Student: The target is a DUF2917 domain-containing protein from Novosphingobium.

Target sequence: MIAREVRRHDDGAIPPVPAERSSTRLRVTGKLQLAQRGPVLLTDDGAWLLETEKDLRSLVGQTIVAEGERHGLDHLRVDYAAPARDRP

Starting minibinder: SAEEQAIEYFERLLRGDAFLVDPDGNVIDVDPADLDPDDPDIPDDDLDVDLSGYTFYVRDENSGRFVKVPVNAAAFSREFRRFLRRLIRRYLRQ

Predicted structure:
């Protein structure tokens, strides 16, 4: 009776279908700084509040390229960040 | 009124709808609520701070994004400029 598909109980873990929100990945270049509320990316035309699990401390003060998805109106959920061009 | 304008910008700073960046690119991280209205050590003209080296970022209500606002005497009221000087002075004392 009890099937063993129990072992892969992830059958119900079908990933939630993200609404077709802009899967448009944003690539933003700017100066990374820390504010009291977290990291910010300062650009020519504005700023982004960054959300990330990455440790950005070594990049603070540098111009970096950050990539990720927009979250809300002014947040960028970053999953990639590196110095803006070649190497420092 | 000029006082109301300064209060609006002050509230924007408190909400995170604006922030100031110094000439070196550092975010001014002084909480406006930490300004002591009775602090006697900050004369109105003592700072001689060149505000043109600072950049003000404000969340645009139409787009919801932060945009740069030029910081110069013509763009801000005297009351708001005075507030910015106090904020910068406290930042520099940190």
């Amino acid at each position: 009776m009890i099937a063993r598909e129990v072992r892969r109980h992830d059958d119900g873990a079908i990933p939630p279908v993200p609404a077709e929100r802009s899967s448009t990945r944003l690539r933003v270049t700017g100066k990374l700084q820390l504010a009291q509320r977290g990291p910010v990316l300062l650009t020519d035309d504005g700023a982004w509040l960054l959300e990330t699990e990455k440790d950005l401390r070594s990049l603070v003060g540098q111009t970096i390229v950050a990539e990720g998805e927009r979250h809300g109106l002014d947040h960028l959920r970053v999953d990639y960040a590196a110095p803006a061009r070649d190497r420092p | 009124s000029a006082e109301e304008q300064a209060i609006e910008y002050f509230e924007r700073l408190l909400r995170g709808d604006a922030f100031l960046v110094d000439p070196d690119g550092n975010v001014i991280d002084v909480d406006p609520a930490d300004l002591d209205p009775d602090d006697p050590d900050i004369p109105d003209d003592d700072l001689d701070v060149d505000l043109s080296g600072y950049t003000f970022y404000v969340r645009d209500e139409n787009s919801g994004r932060f945009v740069k606002v030029p910081v110069n005497a013509a763009a801000f009221s005297r009351e708001f400029r005075r507030f910015l000087r106090r904020l910068i002075r406290r930042y520099l004392r940190q």

All structures and binding effects here come from computation, not measurement. What do G25L, V27I and N72P do in the first trial?

Tutor: They are predicted to strengthen binding, and all carry forward. In a binder loop, Leu25 keeps glycine's backbone hydrogen bond to target Gln33 and adds packing against target Lys31. Ile27 reaches target Ala35 as well as Gln33, while loop residue Pro72 makes no steady contact. The extra nonpolar surface probably helps, though no mutation is isolated.

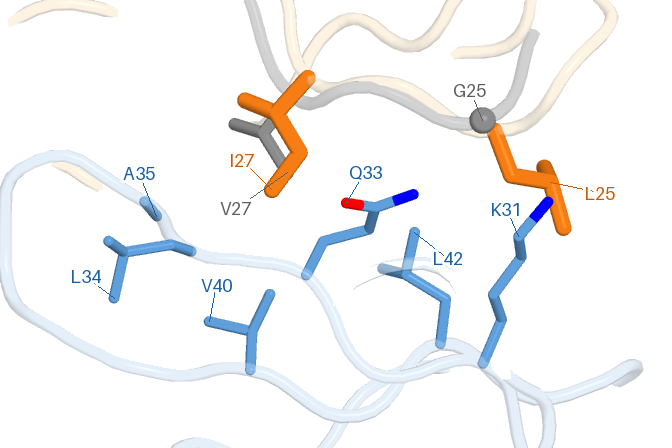
V27I and G25L near target Lys31, Gln33 and Ala35, with old side chains gray, new ones orange and target residues blue. Here and below, any dashes link polar atoms that lie close in one sampled model; the description keeps to bonds found in a majority of the models.

Student: What about F19L, I27V and R59F?

Tutor: Predicted binding is much weaker. On the binder's first strand, Phe19 covers target Ala35, Val40 and Leu49, but leucine reaches only Val40. Val27 loses Ala35, and on the second strand Phe59 replaces a salt bridge to target Asp74 with packing. Any of these could be costly.

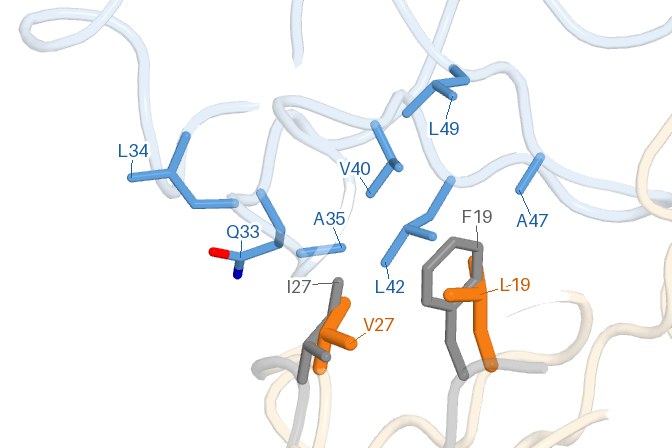
I27V and F19L beside target Ala35, Val40 and Leu49.

Student: And L25F, R59K and S63P?

Tutor: Predicted binding is about the same, so they aren't kept. Phe25 retains leucine's contacts and adds target Leu42, Lys59 preserves the salt bridge, and loop position 63 still just grazes target Leu73. Keeping bulk at 25 and positive charge at 59 may explain the tolerance.

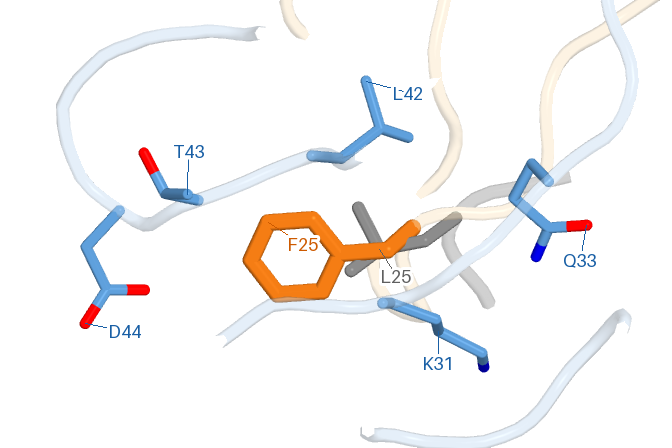
L25F near target Lys31, Gln33 and Leu42.

Student: How do D24S, L25G and F66W fare?

Tutor: They are predicted to weaken binding. Ser24 keeps the loop's backbone hydrogen bond to target Lys31, but Gly25 has no side chain to pack there. On the third strand, Trp66 matches phenylalanine's packing on target Ala47, Leu49 and Asp74, and adds a hydrogen bond to Asp74. The lost leucine is a plausible cause.

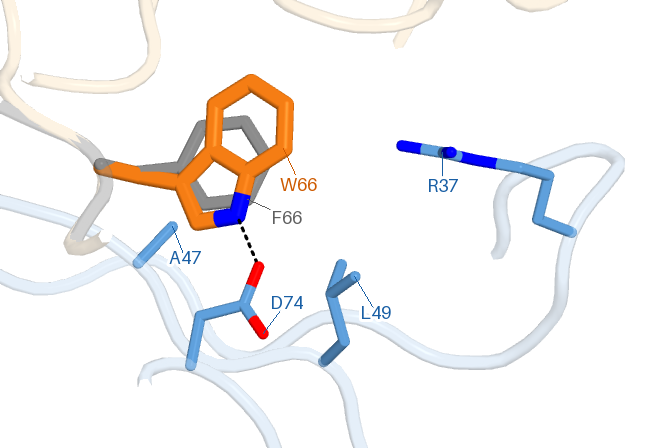
F66W among target Ala47, Leu49 and Asp74.

Student: What happens with L25V, I27F, Y57F and F66A?

Tutor: Predicted binding weakens sharply, and the binder has no reliable placement, so its new contacts are unknown. Tyr57, on the second strand, normally lies against target Leu42, Gly46 and Ala47 and hydrogen-bonds to the backbone of Thr43. Phenylalanine lacks its hydroxyl, and Ala66 removes another packing ring.

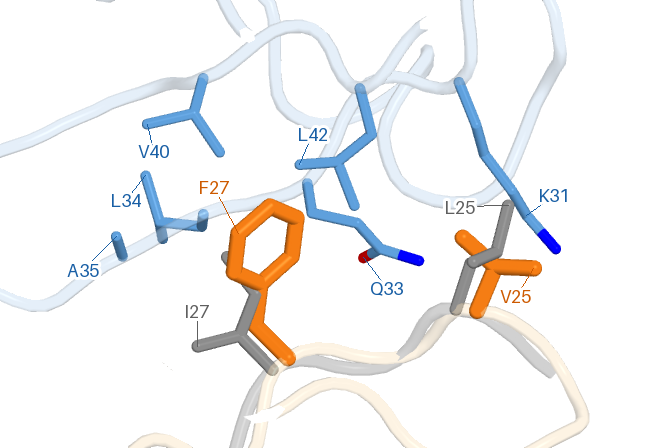
I27F and L25V laid onto the earlier design's pose, near target Lys31, Gln33 and Ala35.

Student: What of R15L, V30A, R59L and R65P?

Tutor: The prediction is weaker binding. Leu15, in the first helix, loses a backbone hydrogen bond to target Arg37, and Ala30 gives up a faint loop contact. Leu59 cannot form the salt bridge. Pro65 loses arginine's packing on target Trp48 and Asp74, and proline may also distort the third strand.

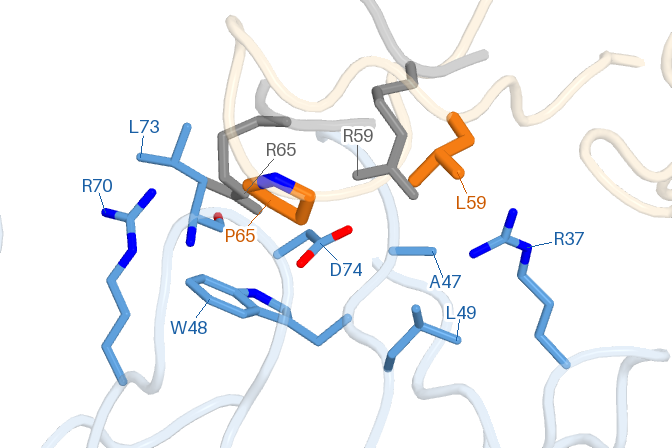
R65P and R59L near target Trp48, Arg70 and Asp74.

Student: How about V21A, L51F and R85L?

Tutor: They leave predicted binding essentially unchanged and aren't adopted. Val21, on the first strand, only brushes target Leu42, so alanine loses little. Loop position 51 and helix position 85 have no steady target contact before or after.

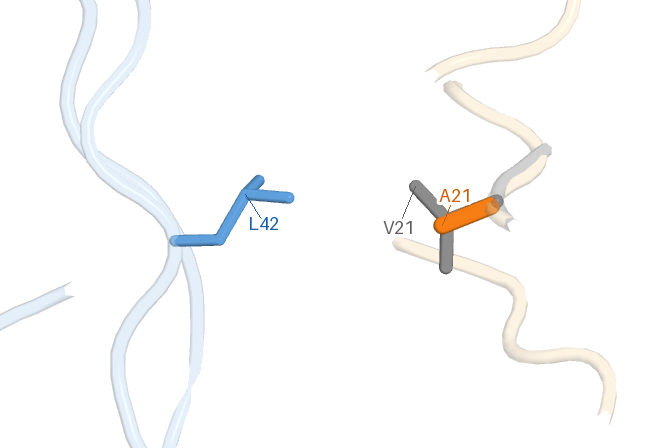
V21A beside target Leu42.

Student: What do G16W, I27L, R59N and K68H do?

Tutor: Together they are predicted to weaken binding greatly. Loop residue Trp16 swaps a backbone hydrogen bond to target Arg37 for packing on Gln36, and Asn59 reduces the salt bridge to a hydrogen bond. Leu27 keeps isoleucine's partners, while His68 engages target Asp44 and Asp45 more closely. Those additions apparently cannot offset the losses.

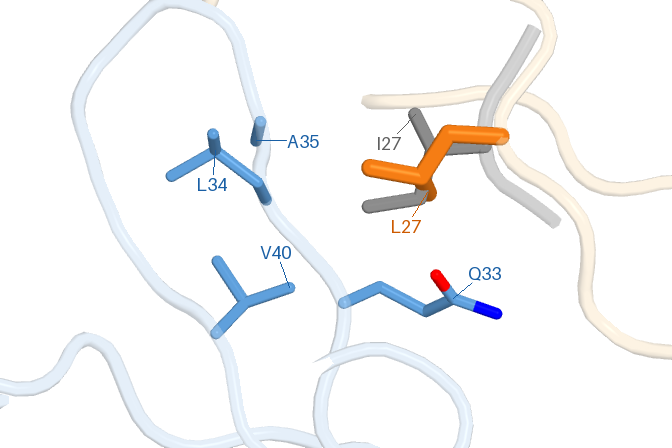
I27L next to target Gln33 and Ala35.

Student: And R15H, D24S, N26Y and S63P?

Tutor: Binding is predicted to weaken. Hydrogen bonds disappear between binder position 15 and target Arg37, 24 and Lys31, and 26 and Gln33, while Pro63 stays peripheral. Arg37's salt bridge shifts from binder Asp17 to Asp29. The loosened loop at 24 and 26 may be responsible.

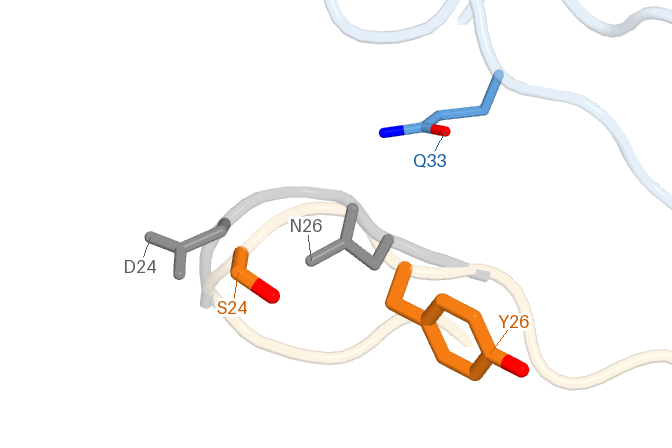
D24S and N26Y near target Gln33.

Student: What comes of L25P, Y57D and R65S?

Tutor: Predicted binding drops steeply, with no trustworthy arrangement of the complex. I can only infer why: proline lacks a backbone NH for hydrogen bonding, Asp57 puts charge where a ring meets target Leu42, and Ser65 is probably too short to cover target Trp48.

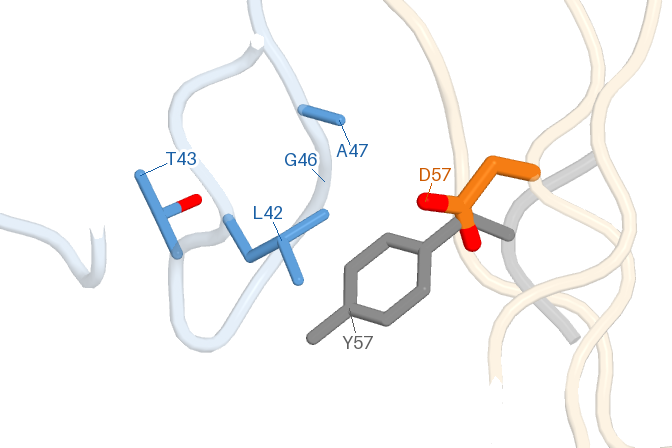
Y57D laid onto the earlier design's pose, by target Leu42, Thr43, Gly46 and Ala47.

Student: What about A6G, R15K, D17E and T55S?

Tutor: These are predicted to strengthen binding, and join the best design so far. Positions 6 and 55 have no steady target contact. Lys15 and Glu17 only skim target Arg37, giving up a hydrogen bond and a salt bridge, respectively. Binder Leu25 gains packing on target Leu42, but the contacts don't clearly explain the improvement.

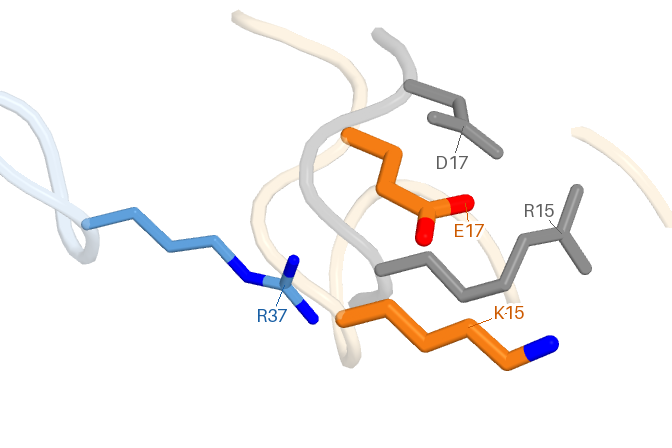
R15K and D17E near target Arg37.

Student: How do L14N, E17Y, L25N and R65I compare with that design?

Tutor: They are predicted to weaken binding. Asn14 and Tyr17 gain hydrogen bonds to target Gln36 and Arg37, respectively. However, Asn25 stops packing on target Lys31, and Ile65 loses both Trp48 and a hydrogen bond to Leu73's backbone. Contacts on the target's strands may matter more than those on its Gln36 and Arg37 loop.

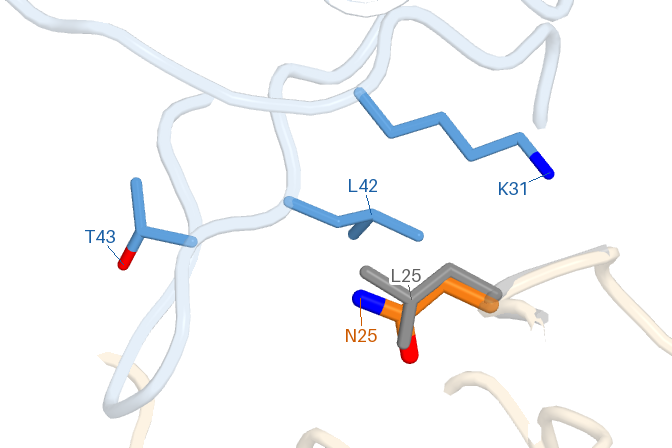
L25N beside target Lys31, Leu42 and Thr43.

Student: And Y57M, R65Y and F66H?

Tutor: Much weaker binding is predicted. Met57 keeps only target Gly46, losing Leu42, Ala47 and the Thr43 hydrogen bond. Tyr65 still covers target Trp48 and hydrogen-bonds to Arg70, while His66 keeps its packing and adds hydrogen bonds. That points toward losing Tyr57, though histidine's polarity beside target Leu49 could contribute.

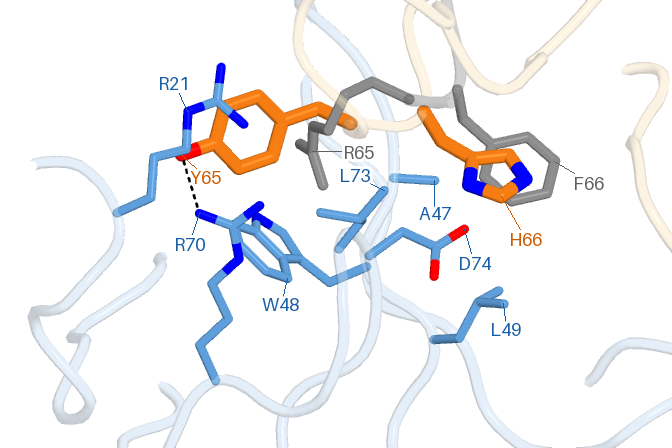
F66H and R65Y among target Ala47, Trp48, Leu49, Arg70 and Asp74.

Student: What happens with L13D, L14M, I27V and S63D?

Tutor: They are predicted to weaken binding substantially. Val27 loses target Ala35, and binder Phe19 slips off Leu49. Positions 13, 14 and 63 remain marginal contacts, although aspartate at 13 might destabilize the binder's helix, so valine need not be the sole cause.

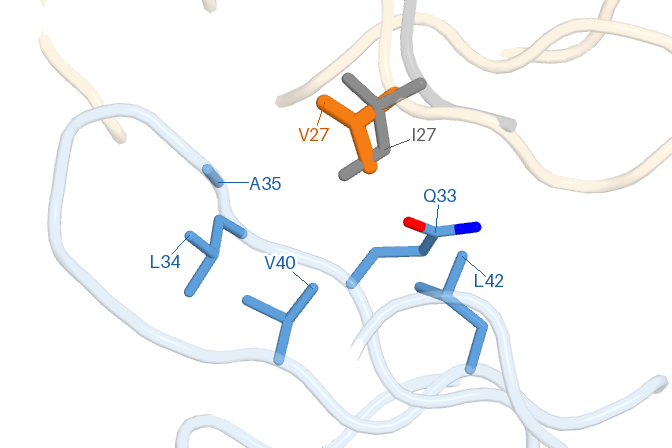
I27V near target Gln33 and Ala35.

Student: What of K15Q, L25G, I27V and R65T?

Tutor: Predicted binding falls a long way. Gln15 stays peripheral, and here Val27 keeps both its partners. Gly25 loses target Lys31 and Leu42, while Thr65 loses Trp48 and the Leu73 hydrogen bond. Shortening side chains at both sites probably strips away useful packing.

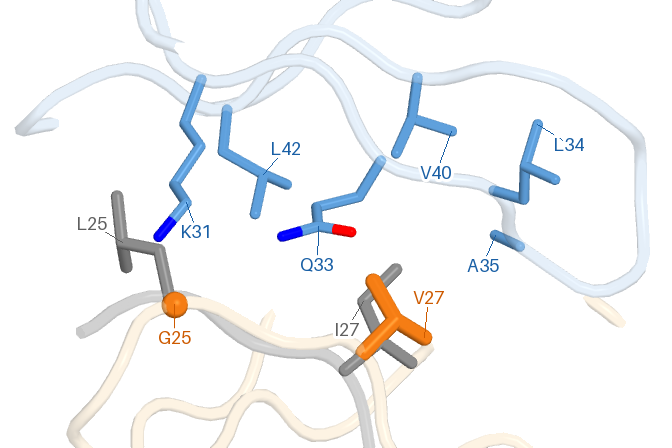
I27V and L25G by target Lys31, Gln33, Ala35 and Leu42.

Student: How about E17K, D24A, I27T and R59I?

Tutor: The set is predicted to weaken binding markedly. Lys17 still only grazes target Arg37, but brings a like charge. Ala24 loses the hydrogen bond to target Lys31, the smaller, polar Thr27 no longer reaches Ala35, and Ile59 abandons Asp74.

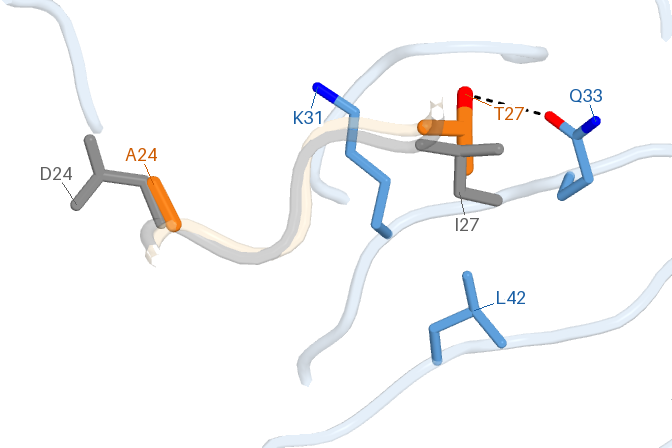
I27T and D24A near target Lys31 and Gln33, with the old binder laid onto the new pose.

Student: And N26H, S63R and F66Y?

Tutor: Binding is predicted to be far weaker. His26 and Arg63 make only glancing contacts, like their predecessors. Tyr66 keeps target Ala47 and Leu49 but loses Asp74, and binder Phe19 leaves Ala35. The added hydroxyl may fit poorly, though these modest changes don't fully explain so large a drop.

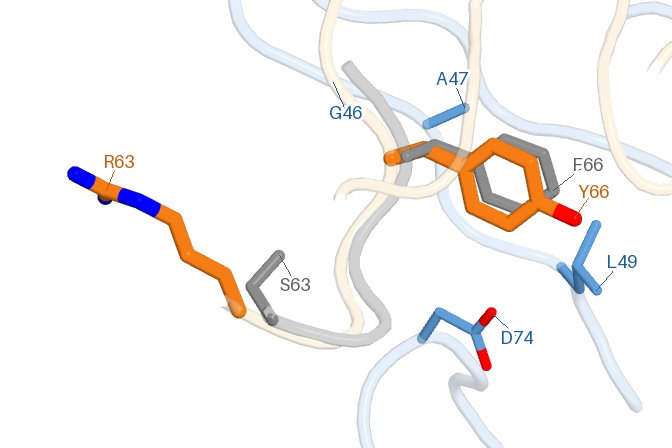
F66Y and S63R near target Ala47, Leu49 and Asp74.

Student: Which design is best overall?

Tutor: The one combining G25L, V27I and N72P with A6G, R15K, D17E and T55S. It has a confidently modelled interface and is predicted to bind far more strongly than the start.

Its sequence: SAEEQGIEYFERLLKGEAFLVDPDLNIIDVDPADLDPDDPDIPDDDLDVDLSGYSFYVRDENSGRFVKVPVPAAAFSREFRRFLRRLIRRYLRQ

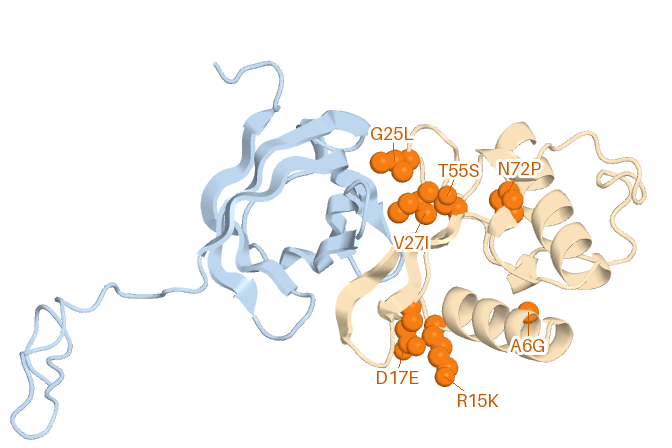
The final complex, with the target pale blue, the binder pale orange and side chains that differ from the start as orange spheres.

Student: So what does this target want from a binder?

Tutor: The predictions favor nonpolar packing across its strands, supported by a few polar links. Binder Phe19 covers target Ala35, Val40 and Leu49, and Phe66 covers Ala47, Leu49 and Asp74. Tyr57 supplies a ring for target Leu42 and a hydrogen bond to Thr43's backbone. The binder's loop does best with Asp24 by target Lys31, leucine or phenylalanine at 25, and isoleucine at 27 against Gln33 and Ala35. Position 59 suits arginine or lysine opposite target Asp74, and 65 suits arginine lying along Trp48.

They disfavor small or polar residues at 25, losing the positive charge at 59, and replacing Phe19, Asp24, Ile27, Tyr57, Arg65 or Phe66, even with close relatives. Because the mutations came in groups, each individual preference remains an inference.